# Exploring a nanobody interface with FlaF

The target is the flagellar biosynthesis regulator FlaF from Hyphomicrobiales, possibly one domain of it: MYKKLYDEVAGETSARIRQNEVSALNHSIKLMREAEAVGITSRESIEAMFFVSRLWGVFLEDLASSENLLPTDLKAKIISIGIWALNYCESVRQGAKKNFQPLIEVSEIIAKGLQARA

The starting nanobody is: DVQLVESGGGLVNPGGSLRLSCAASGRTSSRLITGWFRQAPGKEREFVVAIIREIPIRDAVSLEGRFTISRDNAKNTVYLQINSLRPEDTAVYYCASKRWSRYNWNLNDPYFDYWGQGTLVTVSS

In silico complex, binder last:
């Protein structure tokens, strides 16, 4: 009985976490678009890189947790994309990449996928 | 403080299959990523696939689904199943591990801390 109730609460908590993840992804997209409009060497670019790096670090830690209830196949795909996103963001910071467009596109796809999975 | 031992390499015909094993001992933890790399003659060592707990992690670049990673926690062993083997899959295959952290998710060769000695896979041509 208590295990069944715990599983229901954990599932509900995960659903709320996913809504927060969509909101954070949308905010990251907004920051990256603002940085594109101003220029890659701007203060806006620094803010975008900082937010994106923190966001994906938190996402990856949660996805790797044994308490994350998402299907294993979905976790695997998102973790692989997240690792790519962190490396891309580091490349922008180092000047090896000159725009955020691939990160924006990937972030939009992930946000849509999380919303549609309700 | 982690020891890795690969096994299961050998000579195989094209189109065949092979399962490699990576047995881990020492100070293992749930924060270890275990992965497979391979090095063909005259080439740089390259990432193949990794696993975190029970979650397989593939490079964003597809390997056509021929490589499957899995784990047996009771044996503290990670497996690499290689199907539809081709002559270009001939390489020394290495098992490697690293501790992941919020700021360290890089799966490139230099970021792995523990390495096995490798097991040779030869696909006849």
């Amino acid at each position: 009985m208590y295990k069944k109730l715990y599983d229901e609460v954990a599932g509900e908590t995960s659903a709320r976490i996913r809504q927060n993840e969509v909101s954070a992804l949308n905010h990251s997209i907004k920051l990256m678009r603002e940085a594109e409009a101003v220029g890659i060497t701007s203060r806006e670019s620094i803010e975008a890189m900082f937010f994106v790096s923190r966001l994906w670090g938190v996402f990856l830690e949660d996805l790797a947790s044994s308490e994350n209830l998402l299907p294993t196949d979905l976790k695997a795909k998102i973790i692989s994309i997240g690792i790519w996103a962190l490396n891309y963001c580091e490349s922008v910071r180092q000047g090896a990449k000159k725009n955020f467009q691939p990160l924006i596109e990937v972030s939009e796809i992930i946000a849509k996928g999380l919303q549609a999975r309700a | 403080d982690v020891q890795l031992v690969e096994s299961g390499g050998g000579l195989v015909n094209p189109g065949g299959s092979l399962r490699l094993s990576c047995a881990a001992s020492g100070r293992t933890s749930s924060r270890l990523i275990t992965g497979w790399f391979r090095q063909a003659p005259g080439k740089e060592r390259e990432f193949v696939v990794a696993i975190i707990r029970e979650i397989p992690i593939r490079d964003a670049v597809s390997l056509e689904g021929r490589f499957t990673i899995s784990r047996d926690n009771a044996k503290n062993t990670v497996y690499l199943q290689i199907n539809s083997l081709r002559p270009e899959d001939t390489a020394v295959y290495y098992c490697a591990s690293k501790r992941w952290s919020r700021y360290n998710w890089n799966l490139n060769d230099p970021y792995f801390d523990y390495w096995g000695q490798g097991t040779l896979v030869t696909v006849s041509s």

The site is mostly helical. It combines the target's hydrophobic Leu60, Ala64, Ala76, Ile79, Ile83 and Leu86 with charged Arg54, Glu61 and Lys75 and polar Thr72, Ser80 and Asn87, while Ser65 and Ser66 lie in a loop.

All structures here are models, and every verdict on binding is a prediction drawn from them, not a measurement. Residues are numbered sequentially along each chain, without an antibody scheme. Mutations always belong to the nanobody, and each round builds on, and is compared with, the best design so far.

## Round 1: I52R+P56L+I57T

In the nanobody's CDR2, Ile52 grazes the target's Ala64 and Ile79, Pro56 grazes Thr72 and Ala76, and Ile57 rests against Ile79. What happens with arginine, leucine and threonine in their places?

Predicted binding is far weaker, and the model cannot place the variant reliably. Adding polarity beside Ile79 while removing a shape-setting proline may disrupt the loop's fit. The starting design stays.

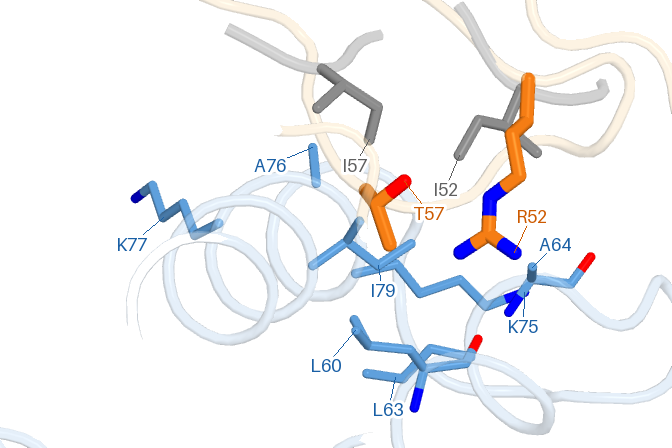
I52R and I57T, with the variant laid onto the earlier pose near the target's Ala64, Ala76 and Ile79; close-ups show old side chains gray, new ones orange and target residues blue. The close-ups each come from a single predicted structure, whose polar contacts are dashed; the text counts only contacts that most of the models share.

## Round 2: R53S+P56H+R58T

CDR2's Arg53 leans on the target's Ser66, Pro56 skims Thr72 and Ala76, and Arg58's backbone hydrogen-bonds to Ser80. How does the loop fare with serine, histidine and threonine?

The set is predicted to be very harmful and is dropped. No trustworthy pose emerges, so lost reach or an altered loop shape are only possibilities.

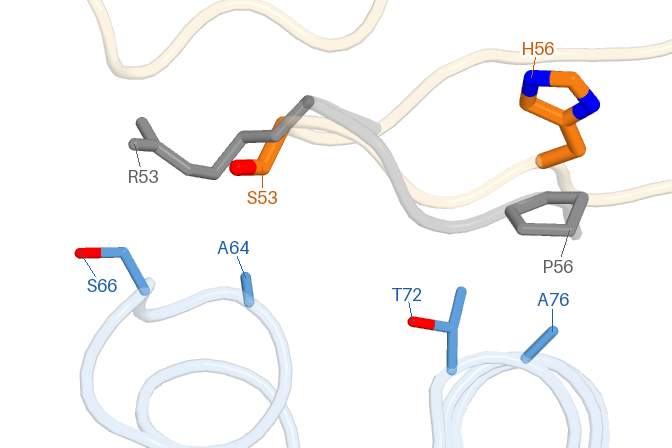
R53S and P56H beside the target's Ala64, Ser66, Thr72 and Ala76.

## Round 3: R31I+R102T+N106S

Arg31 in CDR1 and Arg102 in CDR3 form salt bridges with the target's Glu61. Arg102 also meets Gly57, and Asn106 brushes Asn87. What do uncharged replacements do?

They give a much poorer predicted binder with no dependable pose, and are discarded. Removing both positive partners of Glu61 is a plausible cause.

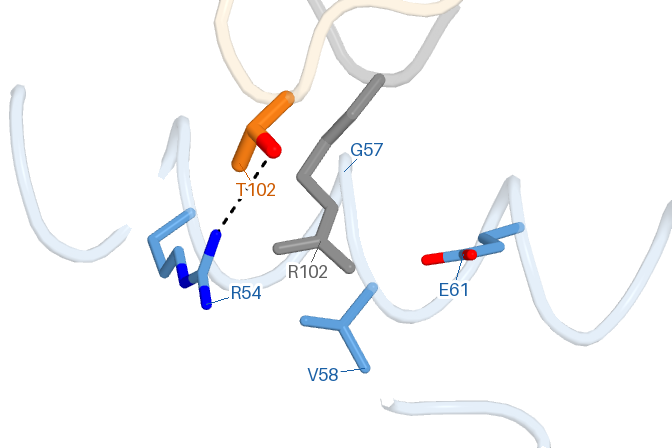
R102T near the target's Arg54, Gly57, Val58 and Glu61.

## Round 4: I52L+R53K+W105F

The nanobody's Ile52 lightly meets the target's Ala64 and Ile79, Arg53 touches Ser66, and CDR3's Trp105 covers Leu60, Ile83 and Leu86. How do chemically similar substitutes compare?

Predicted binding is much weaker and the placement uncertain, so the starting design remains. Phenylalanine may cover too little of the hydrophobic patch, though the other mutations could also matter.

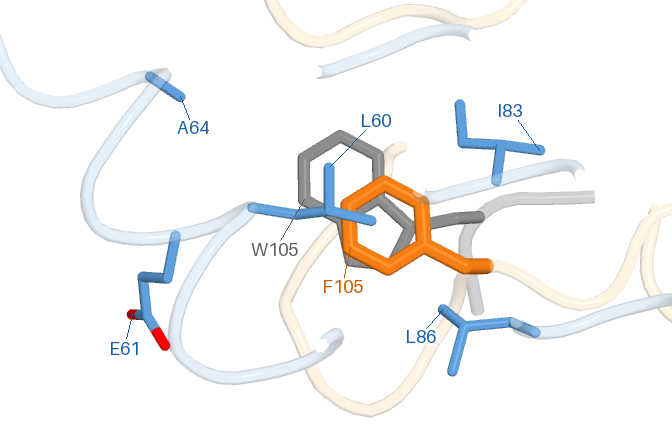
W105F by the target's Leu60, Ile83 and Leu86.

## Round 5: S30D+S101G

Neither Ser30 in CDR1 nor Ser101 in CDR3 holds a steady contact with the target. What comes of aspartate and glycine here?

The pair is predicted to be helpful, and both are carried forward. Asp30 makes no lasting contact, while Gly101 grazes the target's Glu61. The nanobody's Arg53 gains a hydrogen bond to Ala64's backbone, but Arg102 loses its salt bridge and Trp105 leaves Ile83. Glycine may let CDR3 settle differently; these mixed contacts do not clearly explain the gain.

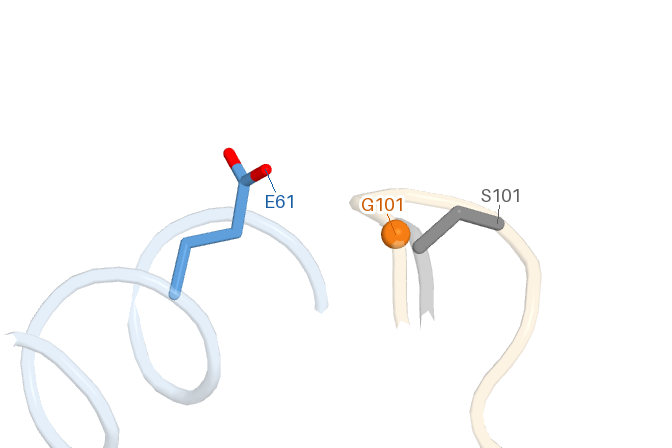
S101G next to the target's Glu61.

## Round 6: I55L+G101K

CDR2's Ile55 nestles against the target's Lys75, Ala76 and Ile79, while Gly101 skims Glu61. How do leucine and a positive lysine suit these spots?

The result is a far poorer predicted binder without a reliable pose, and it is set aside. Leucine branches differently and lysine needs room, so either could spoil the fit.

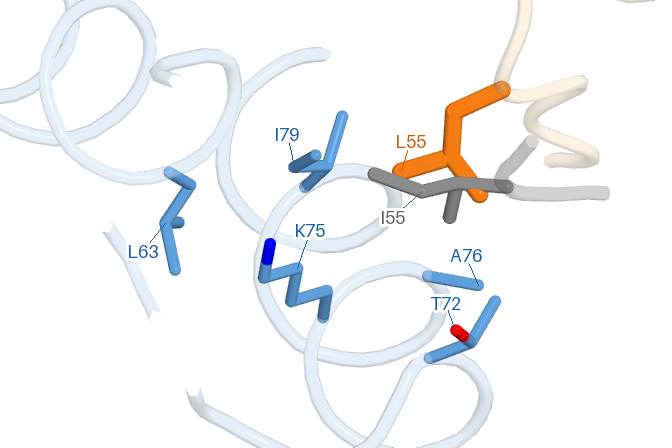
I55L among the target's Lys75, Ala76 and Ile79.

## Round 7: I57S+N106E

The nanobody's Ile57 lies against the target's Ile79, and Asn106 now hydrogen-bonds to Asn87. What follows from serine and glutamate?

Predicted binding is far weaker, no convincing pose appears, and neither is kept. Serine would offer Ile79 little hydrophobic surface, and the longer glutamate might miss Asn87.

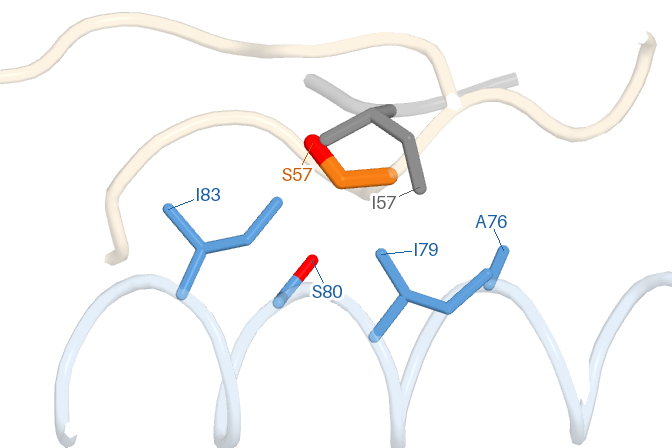
I57S near the target's Ala76, Ile79, Ser80 and Ile83.

## Round 8: I55T+G101L

Again the nanobody's Ile55 meets the target's Lys75, Ala76 and Ile79, and Gly101 borders Glu61. What about threonine, branched like isoleucine, paired with leucine?

These are predicted to be strongly harmful and are dropped, with the complex unresolved. Threonine may be too small and polar for the patch, or leucine may crowd CDR3.

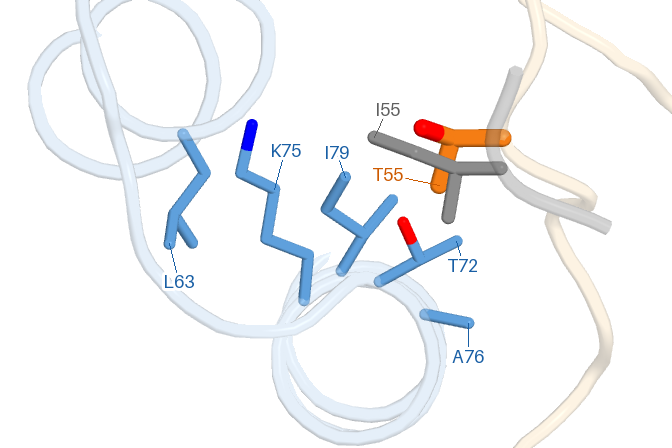
I55T facing the target's Lys75, Ala76 and Ile79.

## Round 9: R53K+I55F

The nanobody's Arg53 hydrogen-bonds to the target's Ala64 backbone, and Ile55 touches Lys75, Ala76 and Ile79. Where do lysine and phenylalanine lead?

They make a much poorer predicted binder that cannot be positioned with confidence, so round 5's design stands. Lysine may not reproduce arginine's bond, and the ring may be too bulky.

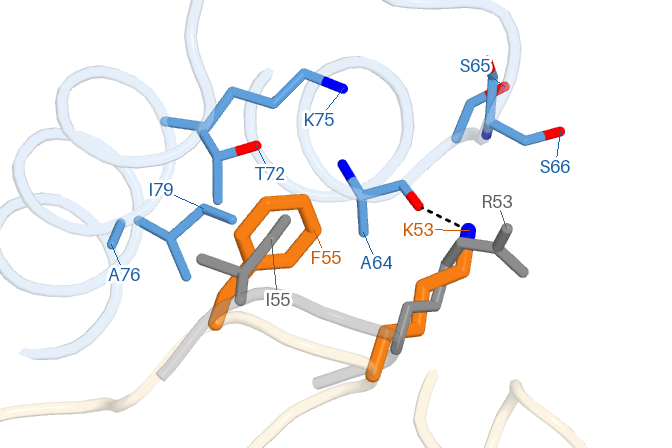
R53K and I55F near the target's Ala64, Lys75, Ala76 and Ile79.

## Round 10: I33M+E54D+P110A

CDR2's Glu54 only brushes the target's Thr72, while Ile33 in CDR1 and Pro110 in CDR3 make no steady contact. What do methionine at 33, aspartate at 54 and alanine at 110 bring?

Predicted binding is far stronger, and all three are carried forward. Asp54 hydrogen-bonds to Thr72, while Met33 and Ala110 stay out of steady contact. The nanobody's Arg58 regains its backbone bond to Ser80, and Arg102 recovers its Glu61 salt bridge and reaches Val58, though Asn106's bond to Asn87 goes. The shorter acid probably suits Thr72 better, but its companions may help by reshaping the loops.

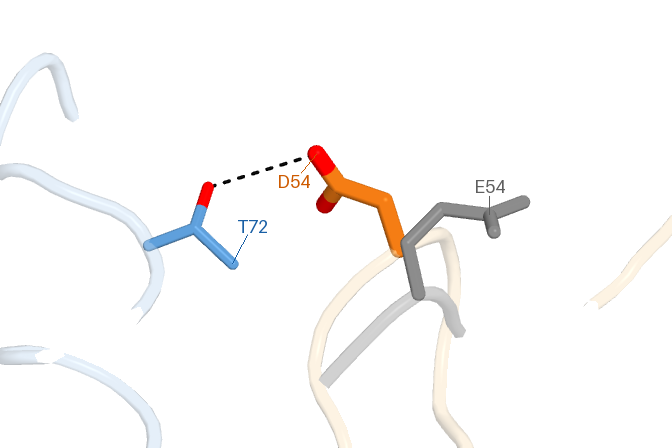
E54D beside the target's Thr72.

## Round 11: I55D+G101N

The nanobody's Ile55 still contacts the target's Lys75, Ala76 and Ile79, with Gly101 at the edge of Glu61. How do aspartate and asparagine perform?

The pair is predicted to be very harmful, yields no credible pose and is discarded. Although aspartate could pair with Lys75, burying its charge against Ala76 and Ile79 would probably be costly.

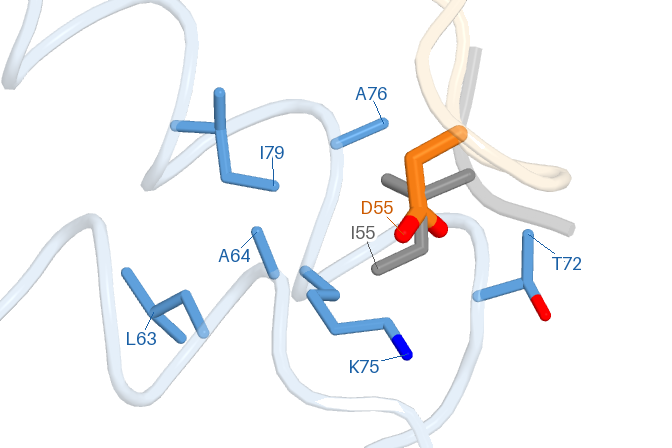
I55D by the target's Lys75, Ala76 and Ile79.

## Round 12: P56T+W105A+L107M

The nanobody's Pro56 now rests on the target's Ala76, Trp105 spans Leu60, Leu86 and Asn87, and Leu107 meets Ile83. What is the effect of threonine, alanine and methionine?

Predicted binding is much weaker, with no settled pose, and none is retained. Losing tryptophan's broad ring is a likely contributor, though it is not tested alone.

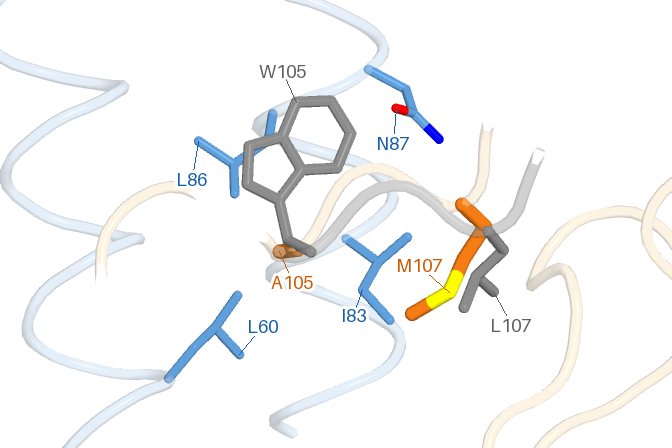
W105A and L107M near the target's Leu60, Ile83, Leu86 and Asn87.

## Round 13: D54E+I55V+P56T

In CDR2, Asp54 bonds to the target's Thr72, Ile55 meets Lys75, Ala76 and Ile79, and Pro56 touches Ala76. What if they become glutamate, valine and threonine?

This is a poorer predicted binder and is not kept. Glu54 merely grazes Thr72, Val55 holds Lys75 and Ala76 but loses Ile79, and Thr56 only skims Ala76. Side-chain length seems to matter, with glutamate too long and valine too short.

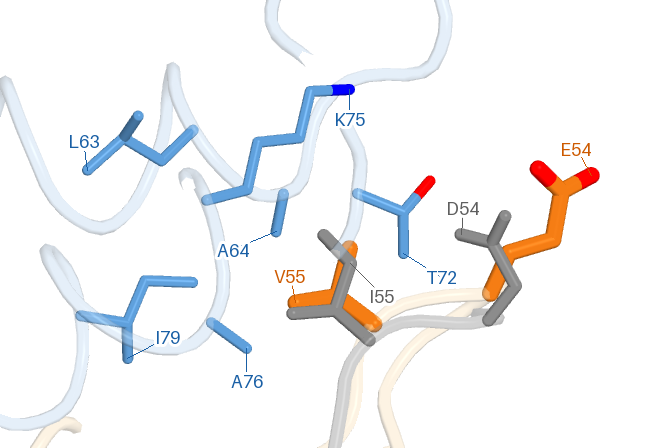
D54E and I55V beside the target's Thr72, Lys75, Ala76 and Ile79.

## Round 14: I52R+D59N

The nanobody's Ile52 sits against the target's Ala64, and Asp59 brushes Ser80. How do arginine and asparagine change things?

They are predicted to be strongly harmful and are dropped. Arg52 hydrogen-bonds to Ala64's backbone and Asn59 grazes Asn87, but Asp54 loses Thr72, Ile55 loses Ile79 and Arg102 loses Val58. The new bond apparently comes at the price of shifting the wider interface.

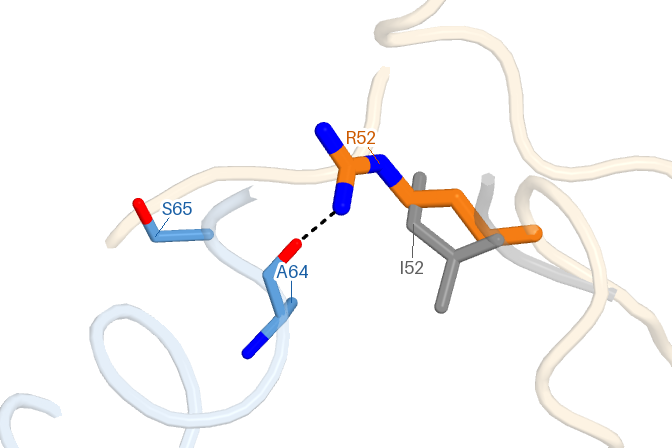
I52R next to the target's Ala64 and Ser65.

## Round 15: D54Y+I55L+P56T

CDR2's Asp54 holds the target's Thr72, Ile55 lies along Lys75, Ala76 and Ile79, and Pro56 adjoins Ala76. How does this stretch take tyrosine, leucine and threonine?

Predicted binding is far weaker and the pose unreliable, so round 10's design stays. Tyrosine probably cannot mimic aspartate's short hydrogen bond, and its neighbors' changes may compound the mismatch.

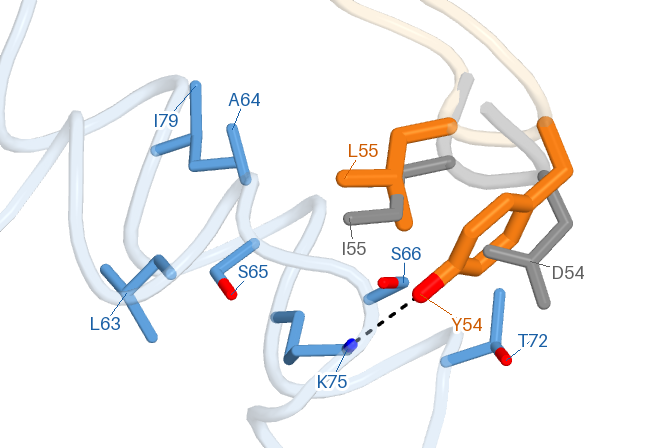
D54Y and I55L near the target's Thr72, Lys75 and Ile79.

## Round 16: I57L+R58N+R102G

The nanobody's Ile57 contacts the target's Ile79, and Arg58's backbone bonds to Ser80. Arg102 lies across Gly57, Val58 and Glu61, forming a salt bridge with Glu61 despite the positive Arg54 nearby. What results from leucine, asparagine and glycine?

The variant is a much poorer predicted binder and is discarded. Leu57 keeps Ile79, but Asn58 only brushes Ser80, and Gly102 just skims Gly57 and Glu61. Asn106 regains Asn87 while Asp54 loses Thr72. Relieving repulsion from Arg54 seems not to repay the lost contacts.

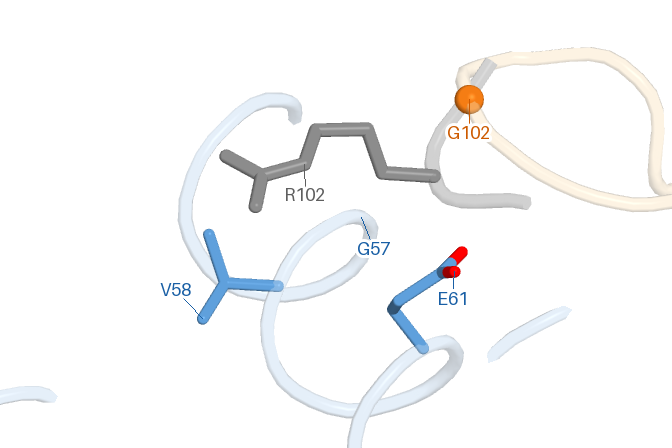
R102G by the target's Gly57, Val58 and Glu61.

## Round 17: R58Y+R102G+A110P

The nanobody's Arg58 bonds to the target's Ser80, Arg102 engages Gly57, Val58 and Glu61, and Ala110 has no steady partner. What about tyrosine, glycine and a return to proline?

The combination is predicted to be very harmful and is dropped. Tyr58 grazes Ser80, Gly102 bonds to Glu61 through its backbone, and Pro110 makes no lasting contact. Trp105 gains Glu61 and Asn106 bonds to Asn87, but Asp54 again loses Thr72. These gains probably cannot offset the missing arginine contacts and Thr72 bond.

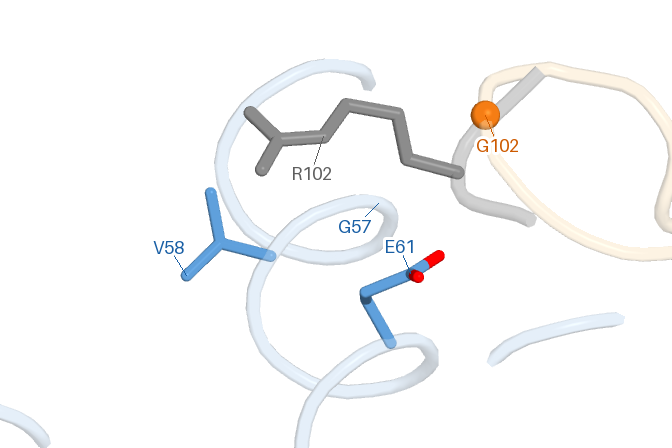
R102G opposite the target's Gly57, Val58 and Glu61.

## Round 18: R58K+R102L

The nanobody's Arg58 uses its backbone to hold the target's Ser80, while Arg102 covers Gly57 and Val58 and pairs with Glu61. How do lysine and leucine compare?

Predicted binding is far weaker, and neither is kept. Lys58 preserves the Ser80 bond, and Leu102 still covers Gly57 and Val58, with a backbone bond to Glu61. The missing salt bridge is the likeliest explanation, although round 5's design improves without it and R58K may contribute.

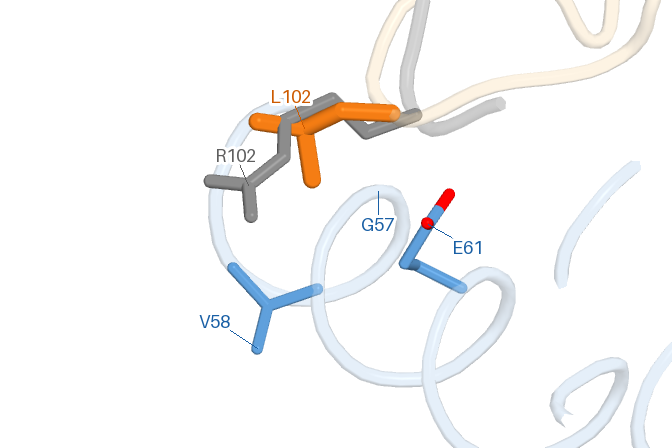
R102L against the target's Gly57, Val58 and Glu61.

## What FlaF asks of a binder

The best design overall comes from round 10 and carries S30D+I33M+E54D+S101G+P110A. It has a confidently modeled interface and is a far better predicted binder than the start.

Its sequence is: DVQLVESGGGLVNPGGSLRLSCAASGRTSDRLMTGWFRQAPGKEREFVVAIIRDIPIRDAVSLEGRFTISRDNAKNTVYLQINSLRPEDTAVYYCASKRWGRYNWNLNDAYFDYWGQGTLVTVSS

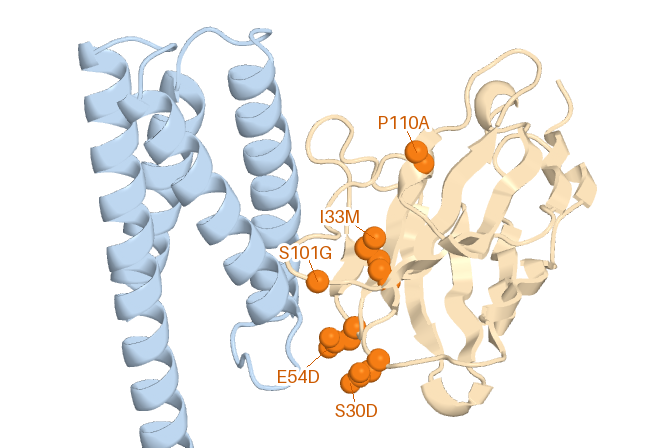
The whole final complex, with the target pale blue, the nanobody pale orange and side chains that differ from the start as orange spheres.

Because mutations come in groups, each position's preference is an inference. In CDR2, the predictions favor compact hydrophobic residues: Ile52 against the target's Ala64, Ile55 against Lys75, Ala76 and Ile79, Pro56 against Ala76 and Ile57 against Ile79. Hydrogen bonds flank them, from Arg53 to Ala64's backbone, from the short Asp54 to Thr72 and from Arg58's backbone to Ser80.

In CDR3, they favor broad aromatic rings, with Trp100 meeting the target's Leu60, Ala64 and Ile79 and bonding to Leu60's backbone, and Trp105 covering Leu60, Leu86 and Asn87. Leu107 supplies hydrophobic contact with Ile83. Position 102 appears to suit arginine, long enough to cover Gly57 and Val58 and positive enough to pair with Glu61.

The predictions argue against reshaping Ile55, putting polar residues at 57, adding bulk at 101, shrinking Trp105, removing Arg102's charge, or gaining one hydrogen bond at the expense of the surrounding fit.